Engineer: The target is a virion protein from an unclassified Shewanella, possibly just one domain. Our 76-residue minibinder covers a surface of loops and helices where aromatic side chains lie among charged ones.

The target sequence: MAEFGLQWPIRGSDKRKSKVKGKPCHRRGPRPAKGIRNHNPLNIEAGCDWLGATGCDGRFVIFTSPWHGIRAGARVLRTYQRVHGIYTIDAIVSRWAPIHDNNPTHAYIDFVASSAGVAATSALTPEDYPRVLAAMIQFENGTCPYEMELINNAVAAGWAD

The starting binder: MLYLDKEEKKLFSEAEKEIKEFFEELKKYNLSEKEIDKIYEEVKKEFIEEMKDNEQGEIVIENYFKKYKKEFLKSR

Structure prediction before any mutation:
Amino acid sequence: MAEFGLQWPIRGSDKRKSKVKGKPCHRRGPRPAKGIRNHNPLNIEAGCDWLGATGCDGRFVIFTSPWHGIRAGARVLRTYQRVHGIYTIDAIVSRWAPIHDNNPTHAYIDFVASSAGVAATSALTPEDYPRVLAAMIQFENGTCPYEMELINNAVAAGWAD
Amino acid sequence: MLYLDKEEKKLFSEAEKEIKEFFEELKKYNLSEKEIDKIYEEVKKEFIEEMKDNEQGEIVIENYFKKYKKEFLKSR
């Protein structure tokens, strides 16, 4: 019945059970993540006059549609590129989720690079940004429920002058 | 912006440390690839289950396991 390879003694089975299990605000229920519900899948903070913003849920914008939320994310990445010279996945994600805030930033970078099919340190082309943003949406919310046609359209709008 | 509270951040940091230690301990055994893969999948499932209430949990845990498995295999 018991095979020794099925039991691994160095795994402390109880180490994480106490603190995370008592936290109600991140419970996975039948409802989508807050970012998906608010049409703000990239968790854009309030403070700018964003097209399609209808209100706030705490510090985060509520958009009238997911197109508007994705467009806003693309505008932020456009500003990163045009104003700050930030145009690689590692640089984008390092600013989005800085290591000094103890985020799992390296896991985020690796996930986006793998999902977008672009090395983390490579200069992004315009054609890369929809896949980069889709990967960021998936990391932020656990899923990306949007068709790539919607994402492509919203990103094109956000990138346009 | 990625927004995790302090407890979530600590949990990921602790999980990464534990996963790294798992692969360091695994070096002490002369295991076949098949045995390594079996143990790997079972231990990974446990970490993912403990993180099931976090939207990033599965993605981050899988990343840590991939990272340290790659480093472990290089060191053999």

Analyst: Every structure and outcome here is a model's prediction; none is measured. Each mutant carries swaps in the binder and is built on, and compared with, the best design so far: the incumbent.

Engineer: What does D53E do?

Analyst: Predicted binding is essentially unchanged, so the start remains the incumbent. The loop aspartate only grazes target H26 and R28. Glutamate finds no lasting partner, and the binder shifts.

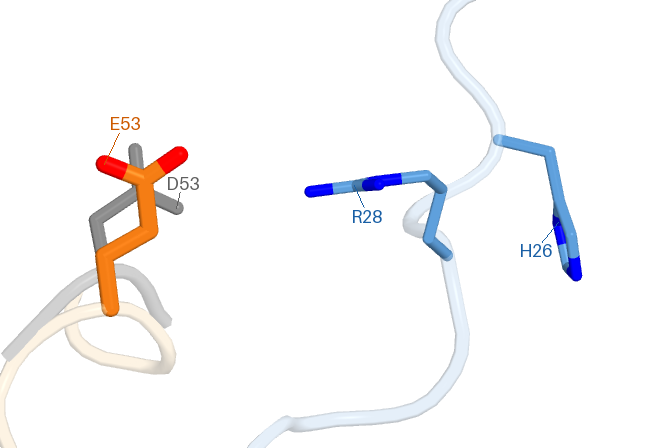
D53E near target H26 and R28, with the old side chain gray, the new one orange and target residues blue. The close-ups each come from a single predicted structure, whose polar contacts are dashed; the description keeps to bonds found in a majority of the models.

Engineer: And E55F with N63A?

Analyst: Predicted binding is improved, making this the incumbent. In the loop, F55 keeps the glutamate's contacts with target A33 and N141 and adds R28 and G142, plausibly because a ring offers more packing surface. In helix 3, A63 still rests against target A107 but gives up a hydrogen bond to D110, which now pairs with binder K66. This mutant alone cannot divide the credit.

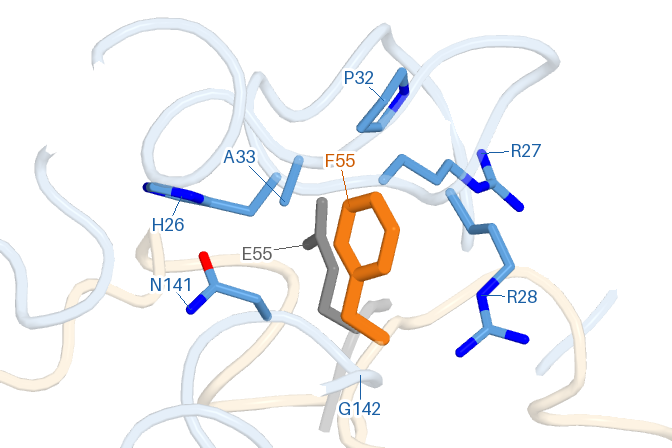
E55F among target R28, P32, A33, N141 and G142.

Engineer: How about F12D with E50D?

Analyst: The pair is predicted to impair binding severely. F12 in helix 1 brushes target P104, while E50 in helix 2 lies against target R16 and forms a salt bridge with K17. The mutant cannot be placed reliably, so contacts cannot tell us whether the new charge or the shorter acid is responsible.

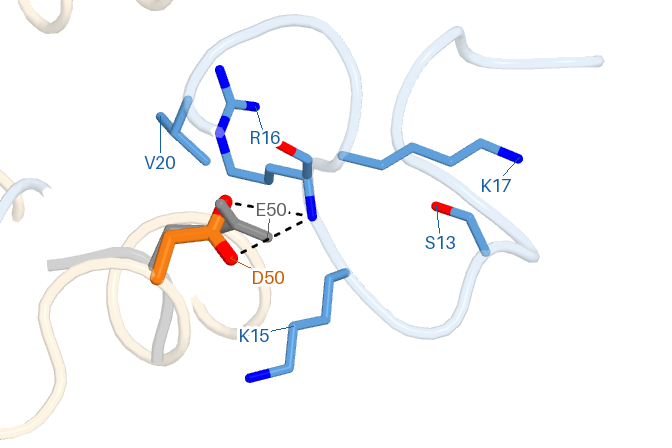
E50D beside target S13, R16 and K17.

Engineer: What about E50Q with K52E?

Analyst: Predicted binding is reduced. Neutral Q50 loses the salt bridge to target K17, and loop position 52 loses its faint contact with target R28. The binder moves, taking F55 off target R28 and A33. Either charge change could contribute.

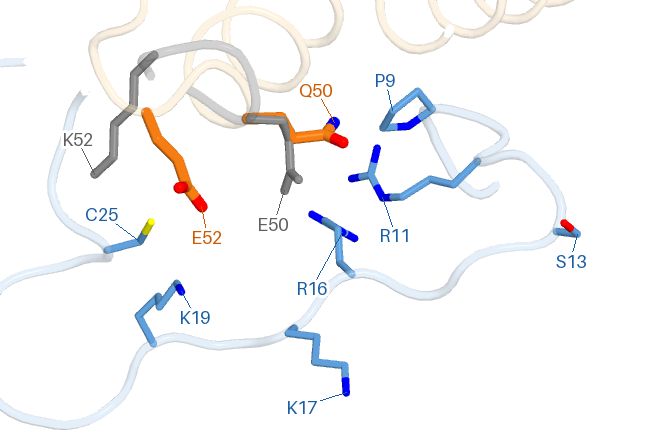
E50Q and K52E with target P9, R11, R16 and K17.

Engineer: And F12H together with V43A?

Analyst: This is predicted to impair binding. H12 sits more firmly against target P104, and A43 in helix 2 skims target W8, where valine had no stable contact. These gains do not explain the decline.

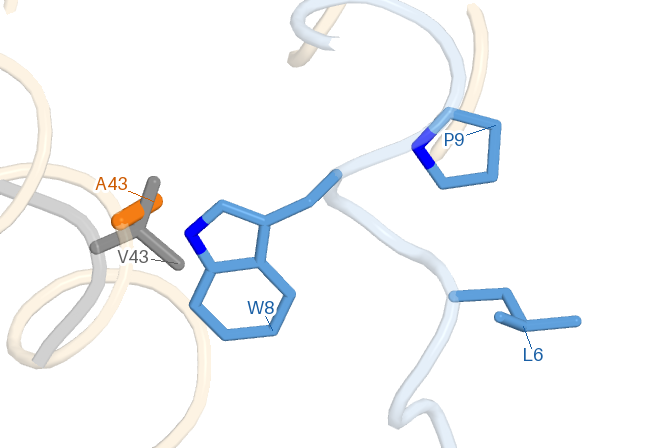
V43A near target L6, W8 and P9.

Engineer: What happens with K52F?

Analyst: Predicted binding is sharply reduced. Lysine hardly reaches target R28, and phenylalanine finds no regular partner. The binder shifts, and F55 leaves target R28, A33 and N141, suggesting an indirect effect through the loop's position.

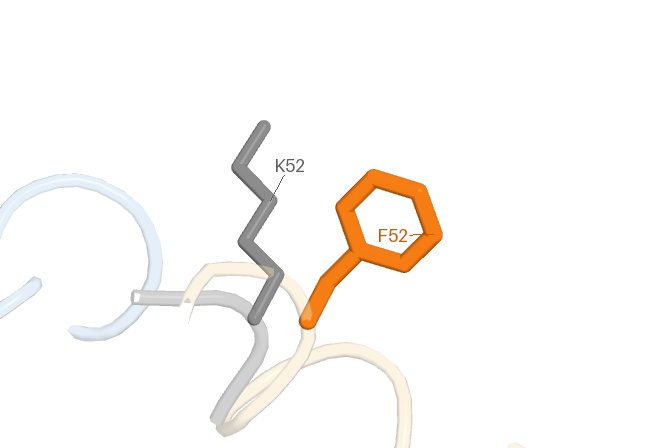
K52F, with no target residue close enough to draw.

Engineer: How does L2A with E18Q fare?

Analyst: Predicted binding is reduced. L2, in the binder's N-terminal loop, nestles among target A97, N103, P104, Y108, F139 and E140. Alanine retains only the Y108 packing and the backbone hydrogen bond to E140. In helix 1, Q18 trades a salt bridge with target R16 for contact with W8 and I10, and the binder shifts. Both losses may matter.

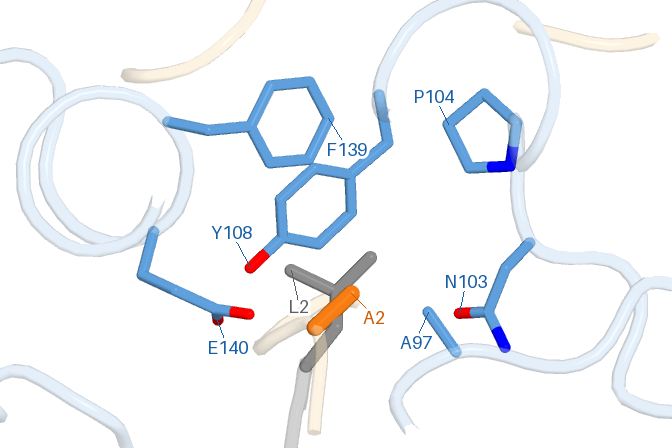
L2A among target A97, P104, Y108, F139 and E140.

Engineer: What if we reverse an earlier swap with F55E?

Analyst: That is predicted to impair binding. Glutamate still meets target A33 and N141 but loses R28 and G142. Because A63 stays, this isolates a benefit from phenylalanine, probably its broader packing.

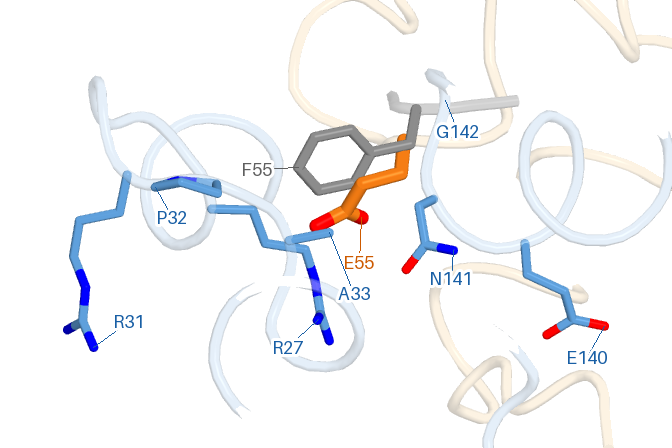
F55E beside target P32, A33, N141 and G142.

Engineer: And L2V?

Analyst: Predicted binding is reduced. Valine keeps target A97, N103 and Y108 but loses P104, F139 and E140, including the backbone hydrogen bond. Like alanine, it seems too short to span this site.

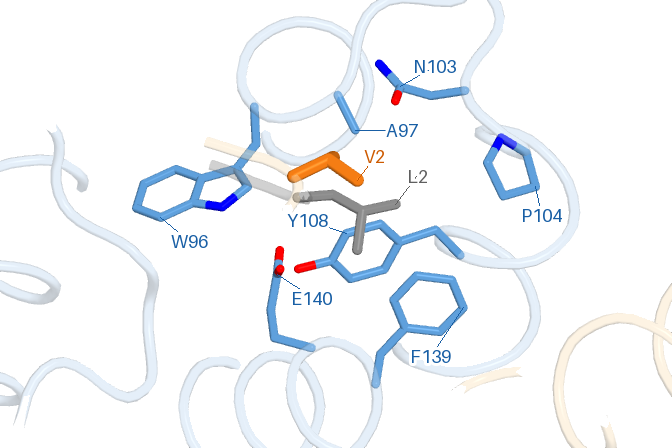
L2V among target A97, N103, P104, Y108 and F139.

Engineer: What does Y3N give?

Analyst: Predicted binding is improved, and this mutant becomes the incumbent. The loop tyrosine touches target H26 and F60, whereas asparagine keeps just F60. Binder I39 gains target M1, binder F55 trades target G142 for P32, and L2 loses its backbone hydrogen bond. A smaller polar residue may settle more easily, but the contacts offer no clear reason.

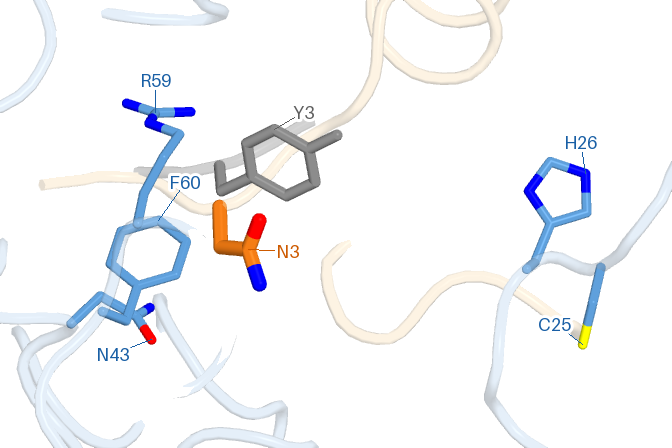
Y3N near target H26, R59 and F60.

Engineer: How about K34I with F47Y?

Analyst: Predicted binding is about the same, so the incumbent stays. Both lie in helix 2, where position 34 has no consistent target contact either way. Y47 exchanges packing against target R11 for R16 and hydrogen-bonds to W8, with no evident net benefit.

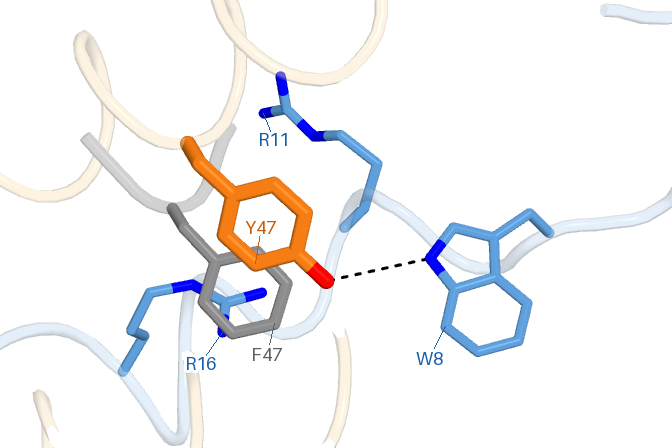
F47Y with target W8, R11 and R16.

Engineer: And F22W with E46D?

Analyst: They leave predicted binding effectively unchanged, and neither is kept. In helix 1, position 22 moves from target W8 to P9, where tryptophan packs and hydrogen-bonds to the backbone. Shortening E46 in helix 2 removes only a glancing contact with target R11.

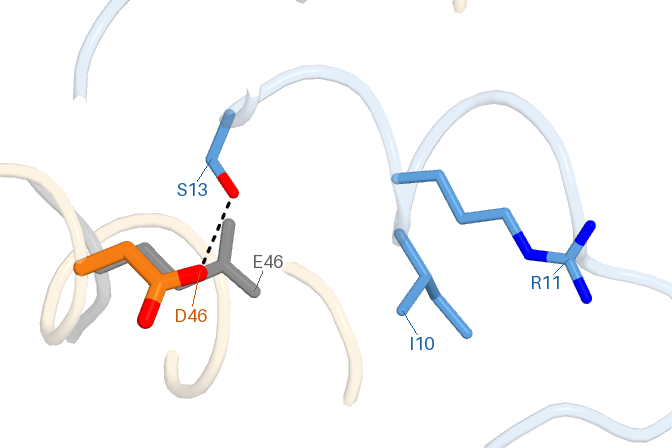
E46D near target I10, R11 and S13.

Engineer: What comes of L26Y with D53Y?

Analyst: Predicted binding is roughly unchanged. Y26 in helix 1 reaches target L6 and the Q7 backbone, where leucine had no steady partner. Y53 replaces faint contacts with packing against target P24 and R27 and a backbone hydrogen bond to R28. These additions do not displace the incumbent.

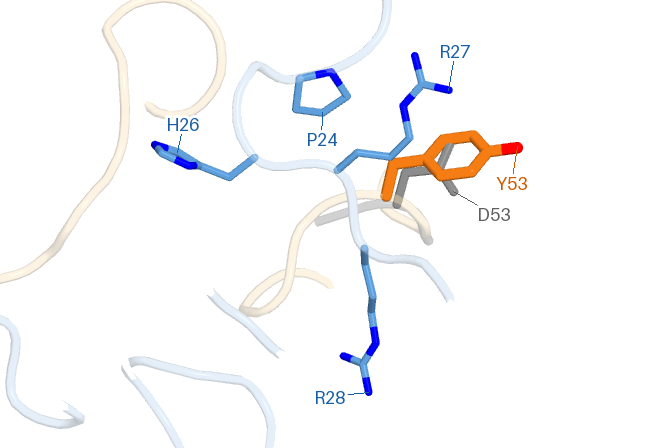
D53Y beside target P24, R27 and R28.

Engineer: What about E46M with K67R?

Analyst: Predicted binding is greatly improved, giving a new incumbent. In helix 3, R67 keeps lysine's contact with target H106 and adds a salt bridge to D110, plausibly helped by arginine's reach and broad charged tip. M46 loses the glancing R11 contact and has no stable target partner. Elsewhere, binder E42 gains a hydrogen bond to the target M1 backbone. Neither swap can claim sole credit.

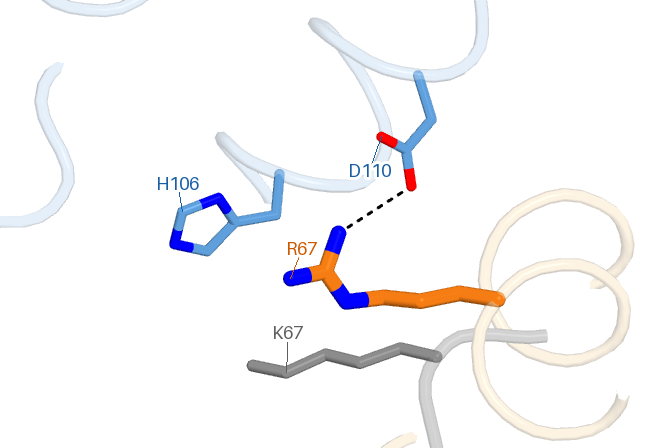
K67R with target H106 and D110.

Engineer: And F47H with D53P?

Analyst: These are predicted to impair binding heavily. F47 now leans on target W8, a contact that histidine loses. Position 53 has no lasting contact either way, though proline could constrain the loop. The binder shifts, E50 loses its salt bridge to target R16, and F55 leaves target P32 and A33.

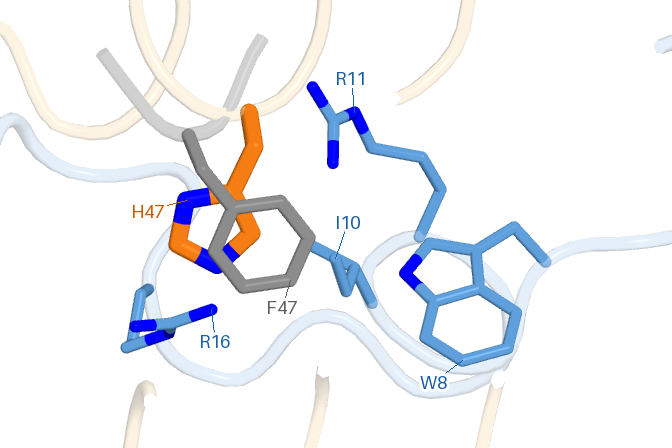
F47H near target W8, I10, R11 and R16.

Engineer: How does I39L with R67K come out?

Analyst: Predicted binding is greatly reduced. In helix 2, L39 meets target F4 and L6 as isoleucine does, while K67 loses the salt bridge to target D110 and scarcely reaches H106. That points toward arginine mattering, although leucine's different shape may also cost something.

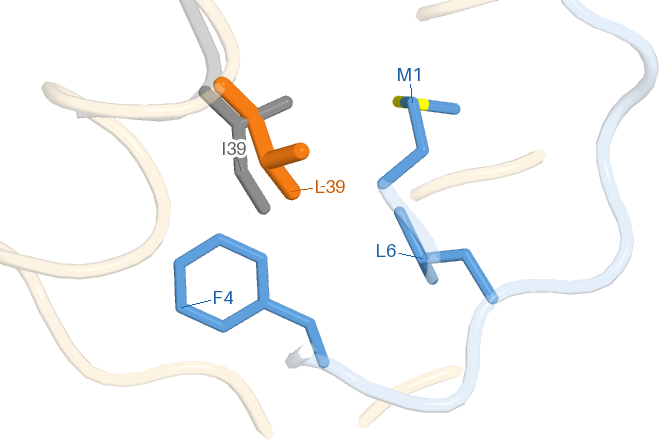
I39L beside target M1, F4 and L6.

Engineer: Which design is best overall?

Analyst: The incumbent carrying Y3N, E46M, E55F, N63A and K67R. Its predicted binding is greatly improved over the start, and its interface is modelled with confidence.

Its sequence: MLNLDKEEKKLFSEAEKEIKEFFEELKKYNLSEKEIDKIYEEVKKMFIEEMKDNFQGEIVIEAYFKRYKKEFLKSR

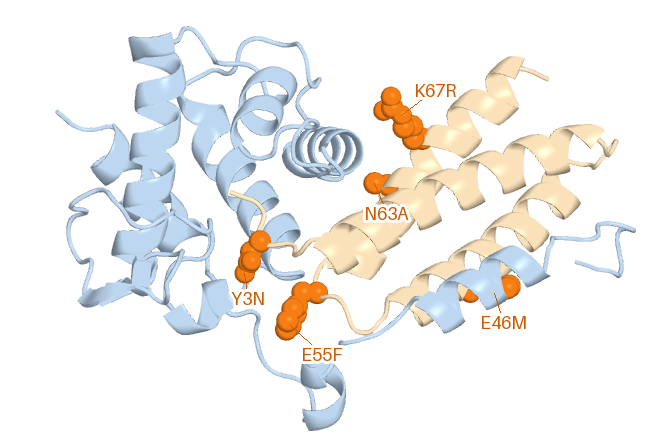
The final complex, with the target pale blue, the binder pale orange and side chains that differ from the start as orange spheres.

Engineer: So what does this target want from a binder?

Analyst: The predictions most directly favor leucine at binder position 2, reaching target P104 and F139, asparagine over tyrosine at 3, beside target F60, and phenylalanine over glutamate at 55, against target P32 and A33. Paired swaps also support arginine at 67, facing target D110, and, more tentatively, an aromatic ring like phenylalanine's or tyrosine's at 47, near target W8, and glutamates at 18 and 50, near target R16. Binder I39, I59 and V60 supply further hydrophobic packing.

The predictions argue against shortening L2, putting phenylalanine at 52, or making changes that pull F55 off its patch. Extra contacts alone are no assurance of better predicted binding.